Interviewer: The target is an rRNA small subunit methyltransferase F RNA-binding PUA-like domain-containing protein from Archaeoglobales.

Target sequence: MNYLEILRELYGVEKVNFELKKMGKDRLYAFLKCDKKDELGIKEYHQGVYFGKLEKDGIRLSIEGCYLLRDEIKKNLIEVSYEDAIKWLKGEDLDIPYKGYVVLKWRNYFLGCGKGDGKKIRNYVPKERRII

Starting binder: SERGLLKMHQKELKVAVKAYNESVGKGESKGELIIPAYLVASMAKNVKDQKKAIREEEARERRRQ

Co-folded model of the target and the binder:
């Protein structure tokens, strides 16, 4: 599966300086490239940075995945109000008309990725990472 | 490598801390600092967890020797 092509289509990402590997059924992890080890054919596999979830219709980024792509995202990135950012981090859906996968930010703070149905953006902030 | 992954997390933390310090420097209210503090804490936890993974992997390697 060509993950960079999915990222280009969804988020306008042209290049990444890391490797993406699927761990288990649908979780993508980012690993630094190791040119010396690749050249020698030796490879150490460790759990990398959780990047996002592979879905049937795209890649839903984690907060860390958004930060790894922060300089490369060219589309489906929107800035939200402070009030909506707080609602988002509390685990609430946002009443913002949007269709498809979307990365949310406030100023330089990436808040994660949602999925819009045309009327609301669905929240995927994990329960353990929500503010009260 | 685990140390290379630590560098990725440390870079994320530095970005979050820089943004937090900019918010403080602008005199933003306690309420406006909630998001900056959340992101610093999240990225700091990632660094802490990665350091733990490195220690555990190094301990396993010593036992295999």

All structures and binding effects here are computed predictions that experiments would have to confirm.

How would you characterise the impact of the binder swap Ala19Gly, in helix 1?

Designer: The starting binder has no reliable pose, so Ala19's contacts are unknown. The predicted bound state is essentially unaltered, and the start remains the incumbent. Gly19's backbone hydrogen-bonds to target Tyr109, apparently to little benefit.

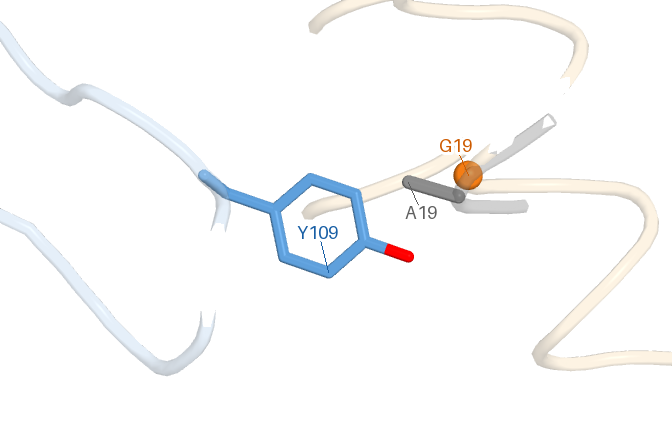
Ala19Gly beside target Tyr109, with the old residue gray, the new orange and the target's blue. Dashes in these pictures mark polar contacts in a single prediction; the text counts only contacts that most of the models share.

Interviewer: What's the likely effect of Tyr38Gly with Asn46Asp, both in helix 2?

Designer: Likely a loss in binding. Neither this variant nor the start docks convincingly, so contacts can't explain it.

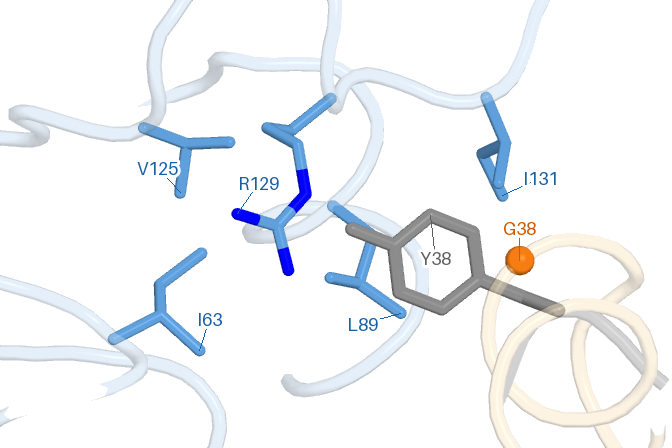
Tyr38Gly with target Leu89, Arg129 and Ile131.

Interviewer: Should I expect Ser23Ala, in helix 1, plus Tyr38Gln to boost binding?

Designer: No, expect a decline, with placement still uncertain. Both variants lacking Tyr38 fare worse, but neither isolates that change.

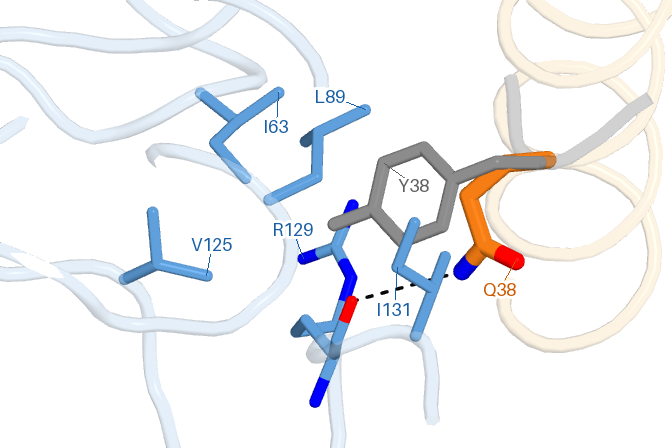
Tyr38Gln with target Leu89, Arg129 and Ile131.

Interviewer: How do Ser1Leu, at the binder's tip, and Asn46Lys affect the bound state?

Designer: It's predicted to be destabilised, with no dependable pose to show why.

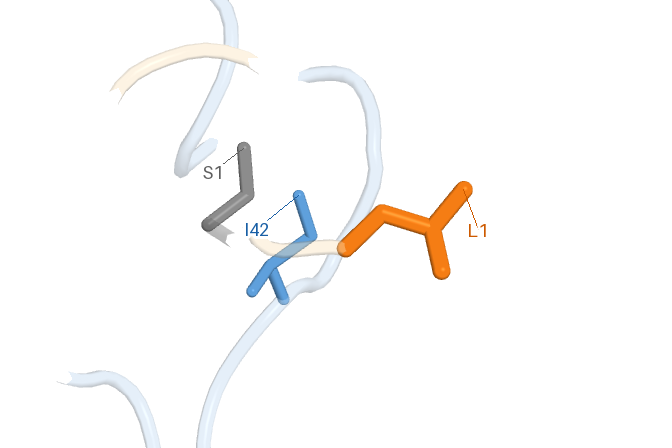
Ser1Leu near target Ile42, with the old binder laid onto the new pose.

Interviewer: What's the likely effect of Asn46Lys alone?

Designer: Likely a loss. The pose remains unresolved, but lysine here is unfavorable even without Ser1Leu.

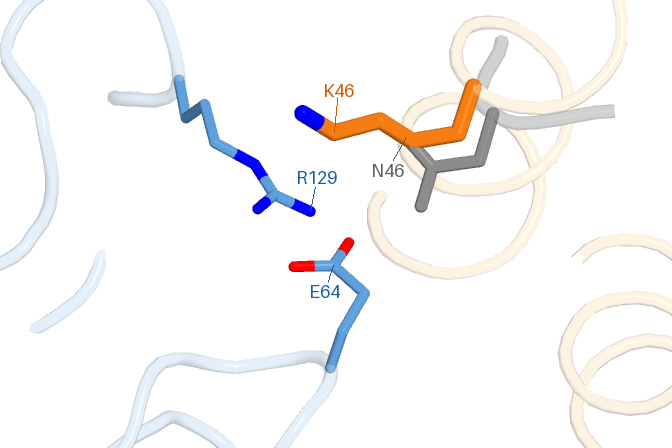
Asn46Lys with target Glu64 and Arg129.

Interviewer: Should I expect a boost from Ala19Gln with Ser42Gln, one in each helix?

Designer: Yes, a boost is likely, and this becomes the incumbent. In a now well-defined pose, Gln19 rests against target Tyr67 and Tyr109, hydrogen-bonding to Tyr67 and the Asn108 backbone. Gln42 lies against target Arg129 and hydrogen-bonds to it. The longer polar side chains probably reach partners the short ones can't, though their contributions aren't separable.

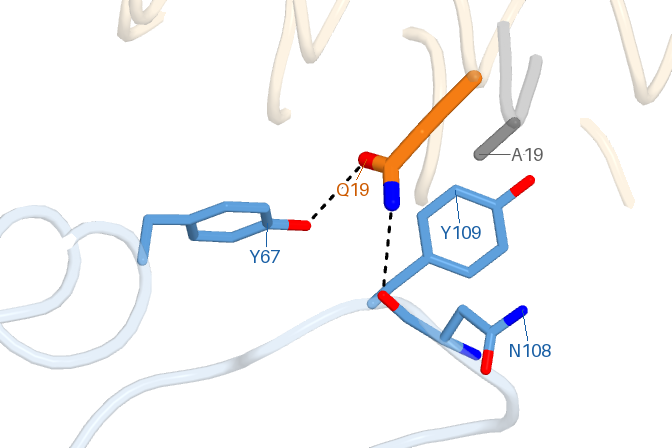
Ala19Gln with target Tyr67, Asn108 and Tyr109.

Interviewer: How would you characterise Glu2His with Ile35Trp?

Designer: Glu2, in helix 1, grazes target His46, while Ile35, in helix 2, nestles among target Tyr82, Ile86, Trp106 and Tyr109. The modelled bound state is greatly destabilised and loses its clear pose. Tryptophan may be too bulky for that pocket.

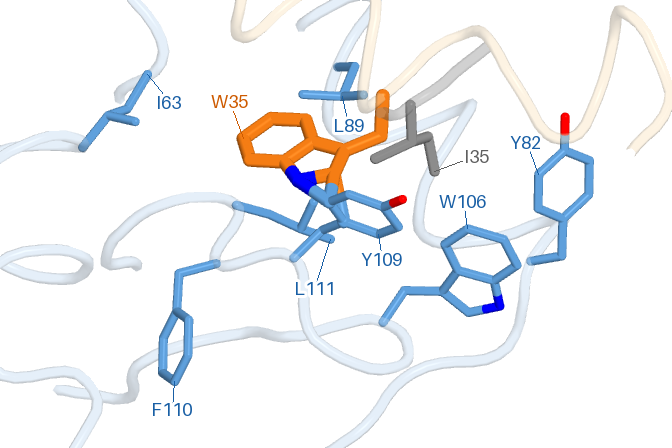
Ile35Trp with target Tyr82, Trp106 and Tyr109.

Interviewer: What's the likely effect of Lys7Gly with Glu32Asp?

Designer: Lys7, in helix 1, brushes target Leu32. Glu32, in helix 2, lies against target Trp106 and salt-bridges Arg107. Likely a large loss, with no trustworthy pose. Glycine may loosen the helix, or aspartate may fall short of the arginine.

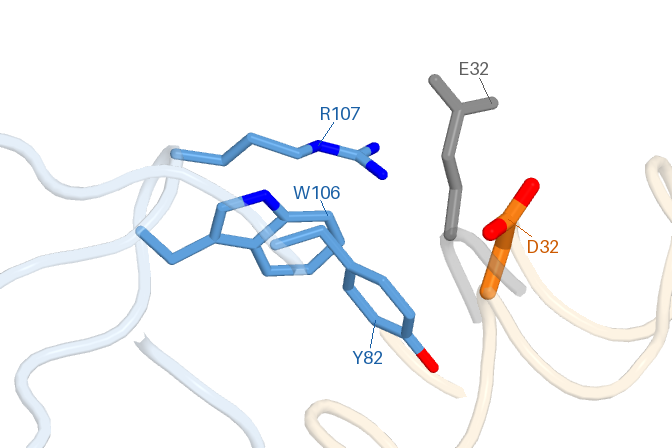
Glu32Asp with target Tyr82, Trp106 and Arg107.

Interviewer: Should Glu2Arg with Gln19Ile boost binding?

Designer: Glu2 only skims target His46, whereas Gln19 bonds to target Tyr67 and Asn108. No, expect a steep decline. Docking becomes uncertain, plausibly because isoleucine's side chain can't make those hydrogen bonds.

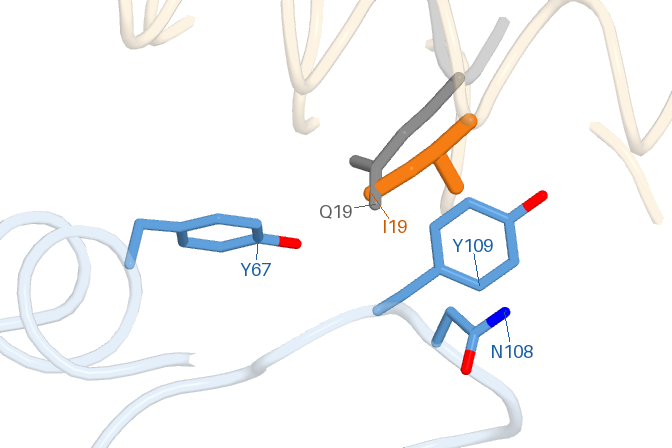
Gln19Ile with target Tyr67, Asn108 and Tyr109.

Interviewer: What do His9Leu and Ile35Met do to the bound state?

Designer: His9, in helix 1, touches target Val49, and Ile35 occupies the aromatic pocket. The complex is predicted to be strongly destabilised. No clear pose survives. Flexible methionine may fit less snugly, but His9Leu could equally be responsible.

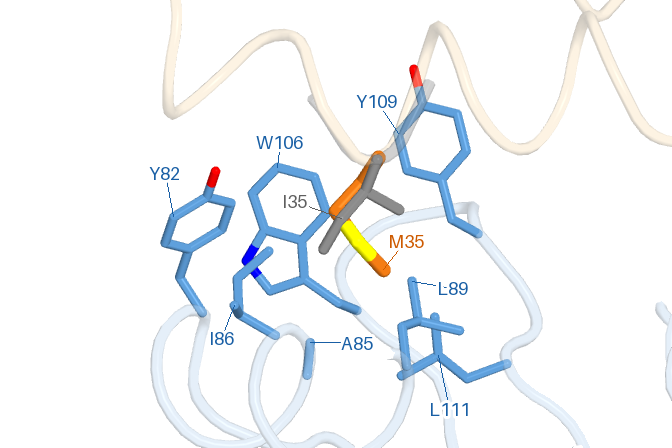
Ile35Met with target Tyr82, Ile86, Trp106 and Tyr109.

Interviewer: What's the likely effect of Gln42Trp with Glu61Val?

Designer: Gln42 hydrogen-bonds to target Arg129, while Glu61, late in helix 2, has no lasting target contact. Likely a large loss. The pose becomes unreliable, perhaps because that bond goes.

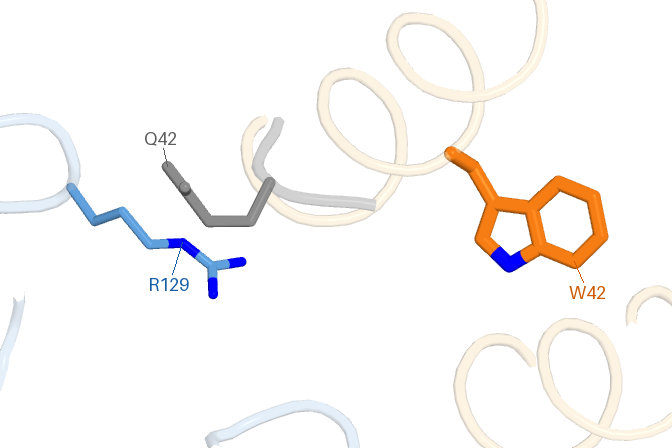
Gln42Trp near target Arg129, with the variant laid onto the earlier design's pose.

Interviewer: Should I expect Glu12Leu to boost binding?

Designer: Glu12, in helix 1, sits against target Glu64. Yes, a large boost is likely, making this the incumbent. Leu12 contacts target Glu64, Tyr67 and Leu68, and binder Leu5 gains target His46. Leucine probably removes repulsion between two acids while covering hydrophobic surface.

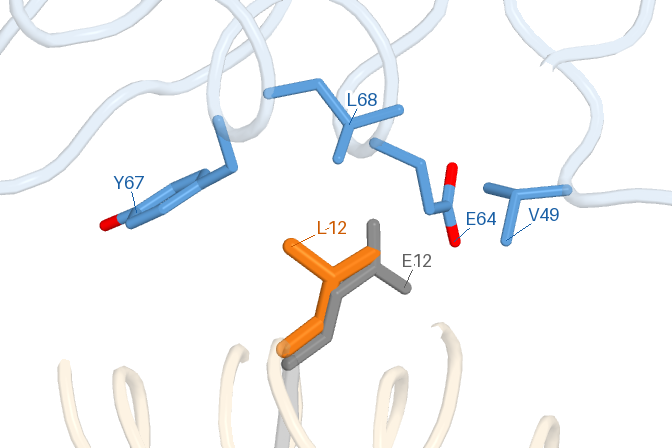
Glu12Leu with target Glu64, Tyr67 and Leu68.

Interviewer: How would you characterise Ile35Pro with Asn46Asp?

Designer: Ile35 fills its pocket, and Asn46 hydrogen-bonds to target Glu64. The computed bound state is greatly destabilised. The pose shifts, and Pro35 retains only target Trp106. Asp46 salt-bridges target Arg129 but sits near Glu64. Lost packing, helix distortion and repulsion could all contribute.

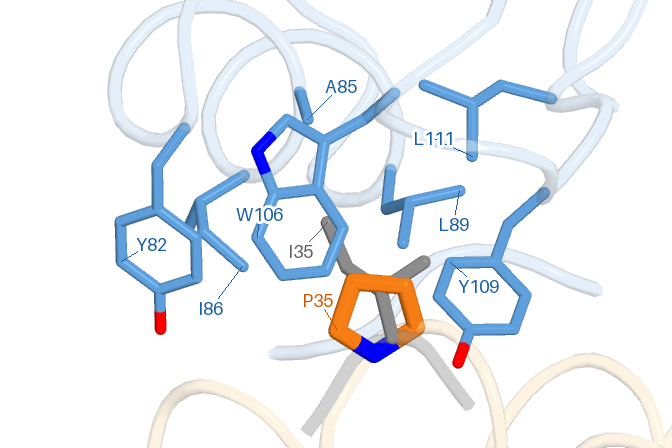
Ile35Pro with target Tyr82, Ile86, Trp106 and Tyr109.

Interviewer: What's the likely effect of Gln19His with Asn46Arg?

Designer: Gln19 bonds to target Tyr67 and Asn108, and Asn46 to target Glu64. Likely a loss. His19 touches target Asn108 and Tyr109, with a backbone hydrogen bond to the latter, but loses glutamine's bonds. Arg46 pairs with target Glu64 yet approaches Arg129. Either charge at 46 thus meets a like charge, which may favor neutral asparagine.

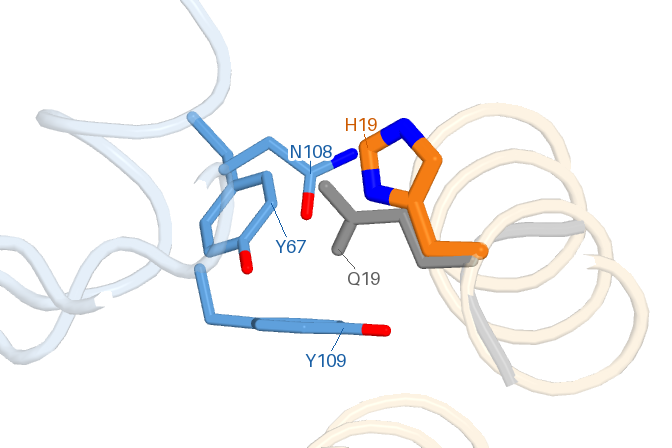
Gln19His with target Tyr67, Asn108 and Tyr109.

Interviewer: Should Val15Ile with Leu39Val boost binding?

Designer: Val15, in helix 1, touches target Tyr67 and Arg70, and Leu39, in helix 2, target Tyr67 and Tyr109. No, expect no real change, so the incumbent stays. Ile15 keeps both partners, while Val39 loses Tyr109. New hydrogen bonds to that tyrosine from binder Ser23 and the Gln19 backbone may compensate.

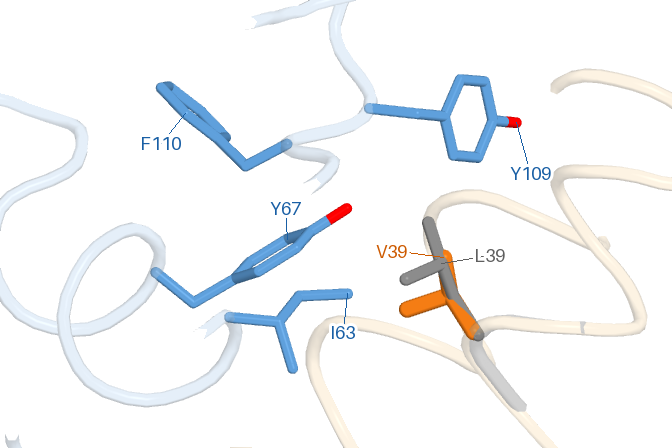
Leu39Val with target Tyr67 and Tyr109.

Interviewer: How do Gly4Tyr and Gln42Asp affect the bound state?

Designer: Gly4, in helix 1, just reaches target Leu32, and Gln42 bonds to target Arg129. The complex is predicted to be much less stable. Tyr4 finds no steady partner, while Asp42 salt-bridges Arg129. Binder Leu5 loses target Phe31 and His46, and binder Leu12 loses target Tyr67, which may outweigh the new contacts.

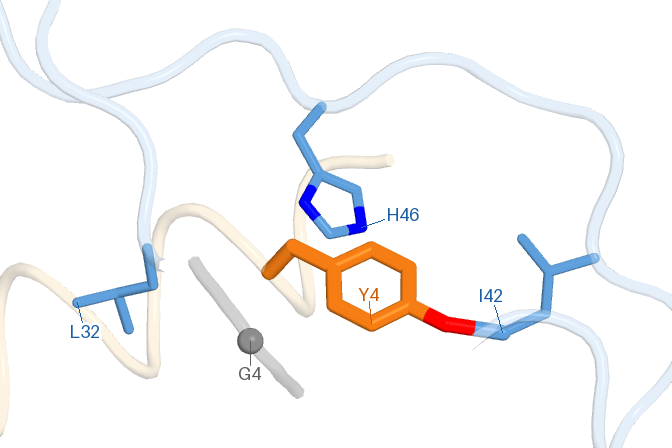
Gly4Tyr with target Leu32, Ile42 and His46.

Interviewer: What's the likely effect of Leu5Thr with Lys26Arg, both in helix 1?

Designer: Leu5 leans on target Phe31 and His46, while Lys26 has no consistent target contact. Likely a gain, and this becomes the incumbent. Thr5 meets target Gly48, and Arg26 grazes target Tyr109. Binder Glu32 gains packing against target Arg107, while binder Tyr38 loses target Ile63. These small shifts don't clearly explain the gain.

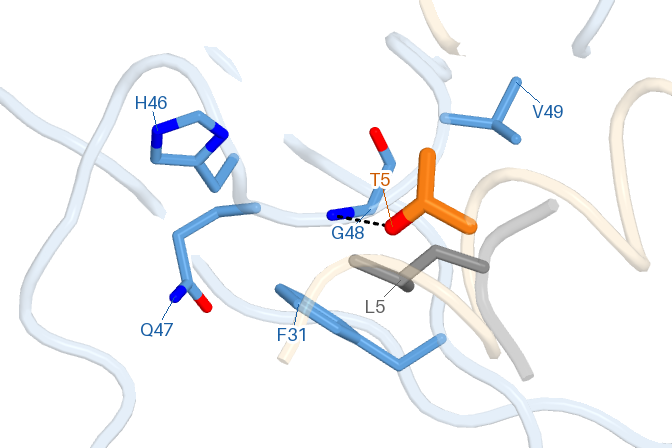
Leu5Thr with target Phe31, His46 and Gly48.

Interviewer: Should I expect a boost from Leu12Met with Tyr38Arg?

Designer: Leu12 contacts target Glu64, Tyr67 and Leu68. Tyr38 covers target Leu89 and Ile131 and hydrogen-bonds to the Arg129 backbone. No, expect a decline. Met12 keeps its partners and adds target Val49, but Arg38 loses Leu89, and binder Gln19 no longer packs against target Tyr67. Losing the ring may matter, though neither swap is isolated.

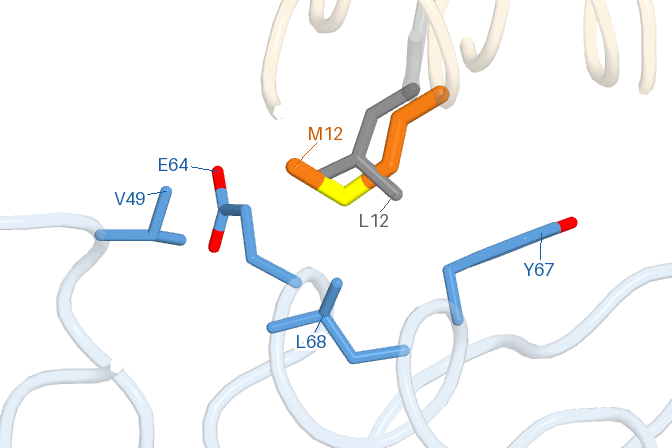
Leu12Met with target Val49, Glu64, Tyr67 and Leu68.

Interviewer: Which design comes out best?

Designer: The one carrying Leu5Thr, Glu12Leu, Ala19Gln, Lys26Arg and Ser42Gln, predicted to bind far better than the start.

Final binder: SERGTLKMHQKLLKVAVKQYNESVGRGESKGELIIPAYLVAQMAKNVKDQKKAIREEEARERRRQ

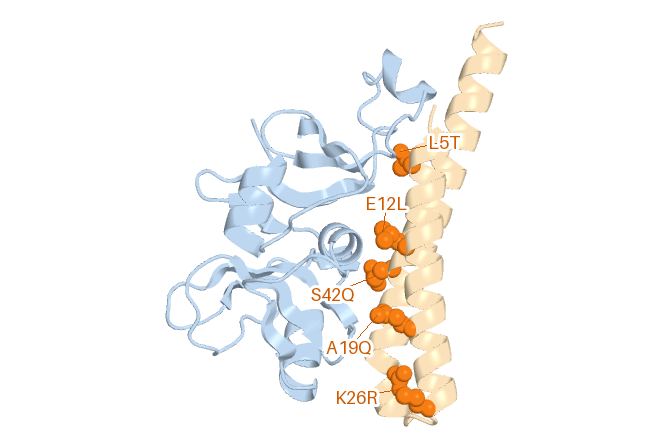
The final complex, with the target pale blue, the binder pale orange and side chains that differ from the start as orange spheres.

Interviewer: What does this target want from a binder?

Designer: The predictions favor hydrophobic packing from both helices. The clearest case is leucine at binder position 12, against target Glu64, Tyr67 and Leu68. Binder Met8 covers the neighboring patch around target Phe31 and Val49, while binder Val15, Leu39 and Met43 surround target Tyr67. Ile35 suits the target's aromatic pocket, and Tyr38 its Leu89 and Ile131.

Around that core, they favor neutral amides on the binder: Gln19 for target Tyr67 and Asn108, Gln42 for target Arg129, and Asn46 for target Glu64. Binder Glu28 and Glu32 supply negative charge for target Arg107. Thr5 and Arg26 are favored as a pair, for unclear reasons.

They disfavor glutamate at 12 and lysine at 46. More tentatively, since the evidence comes from paired swaps, they argue against other charges at 46, replacing Ile35 or Tyr38, shortening Glu32, or giving up the glutamines at 19 and 42.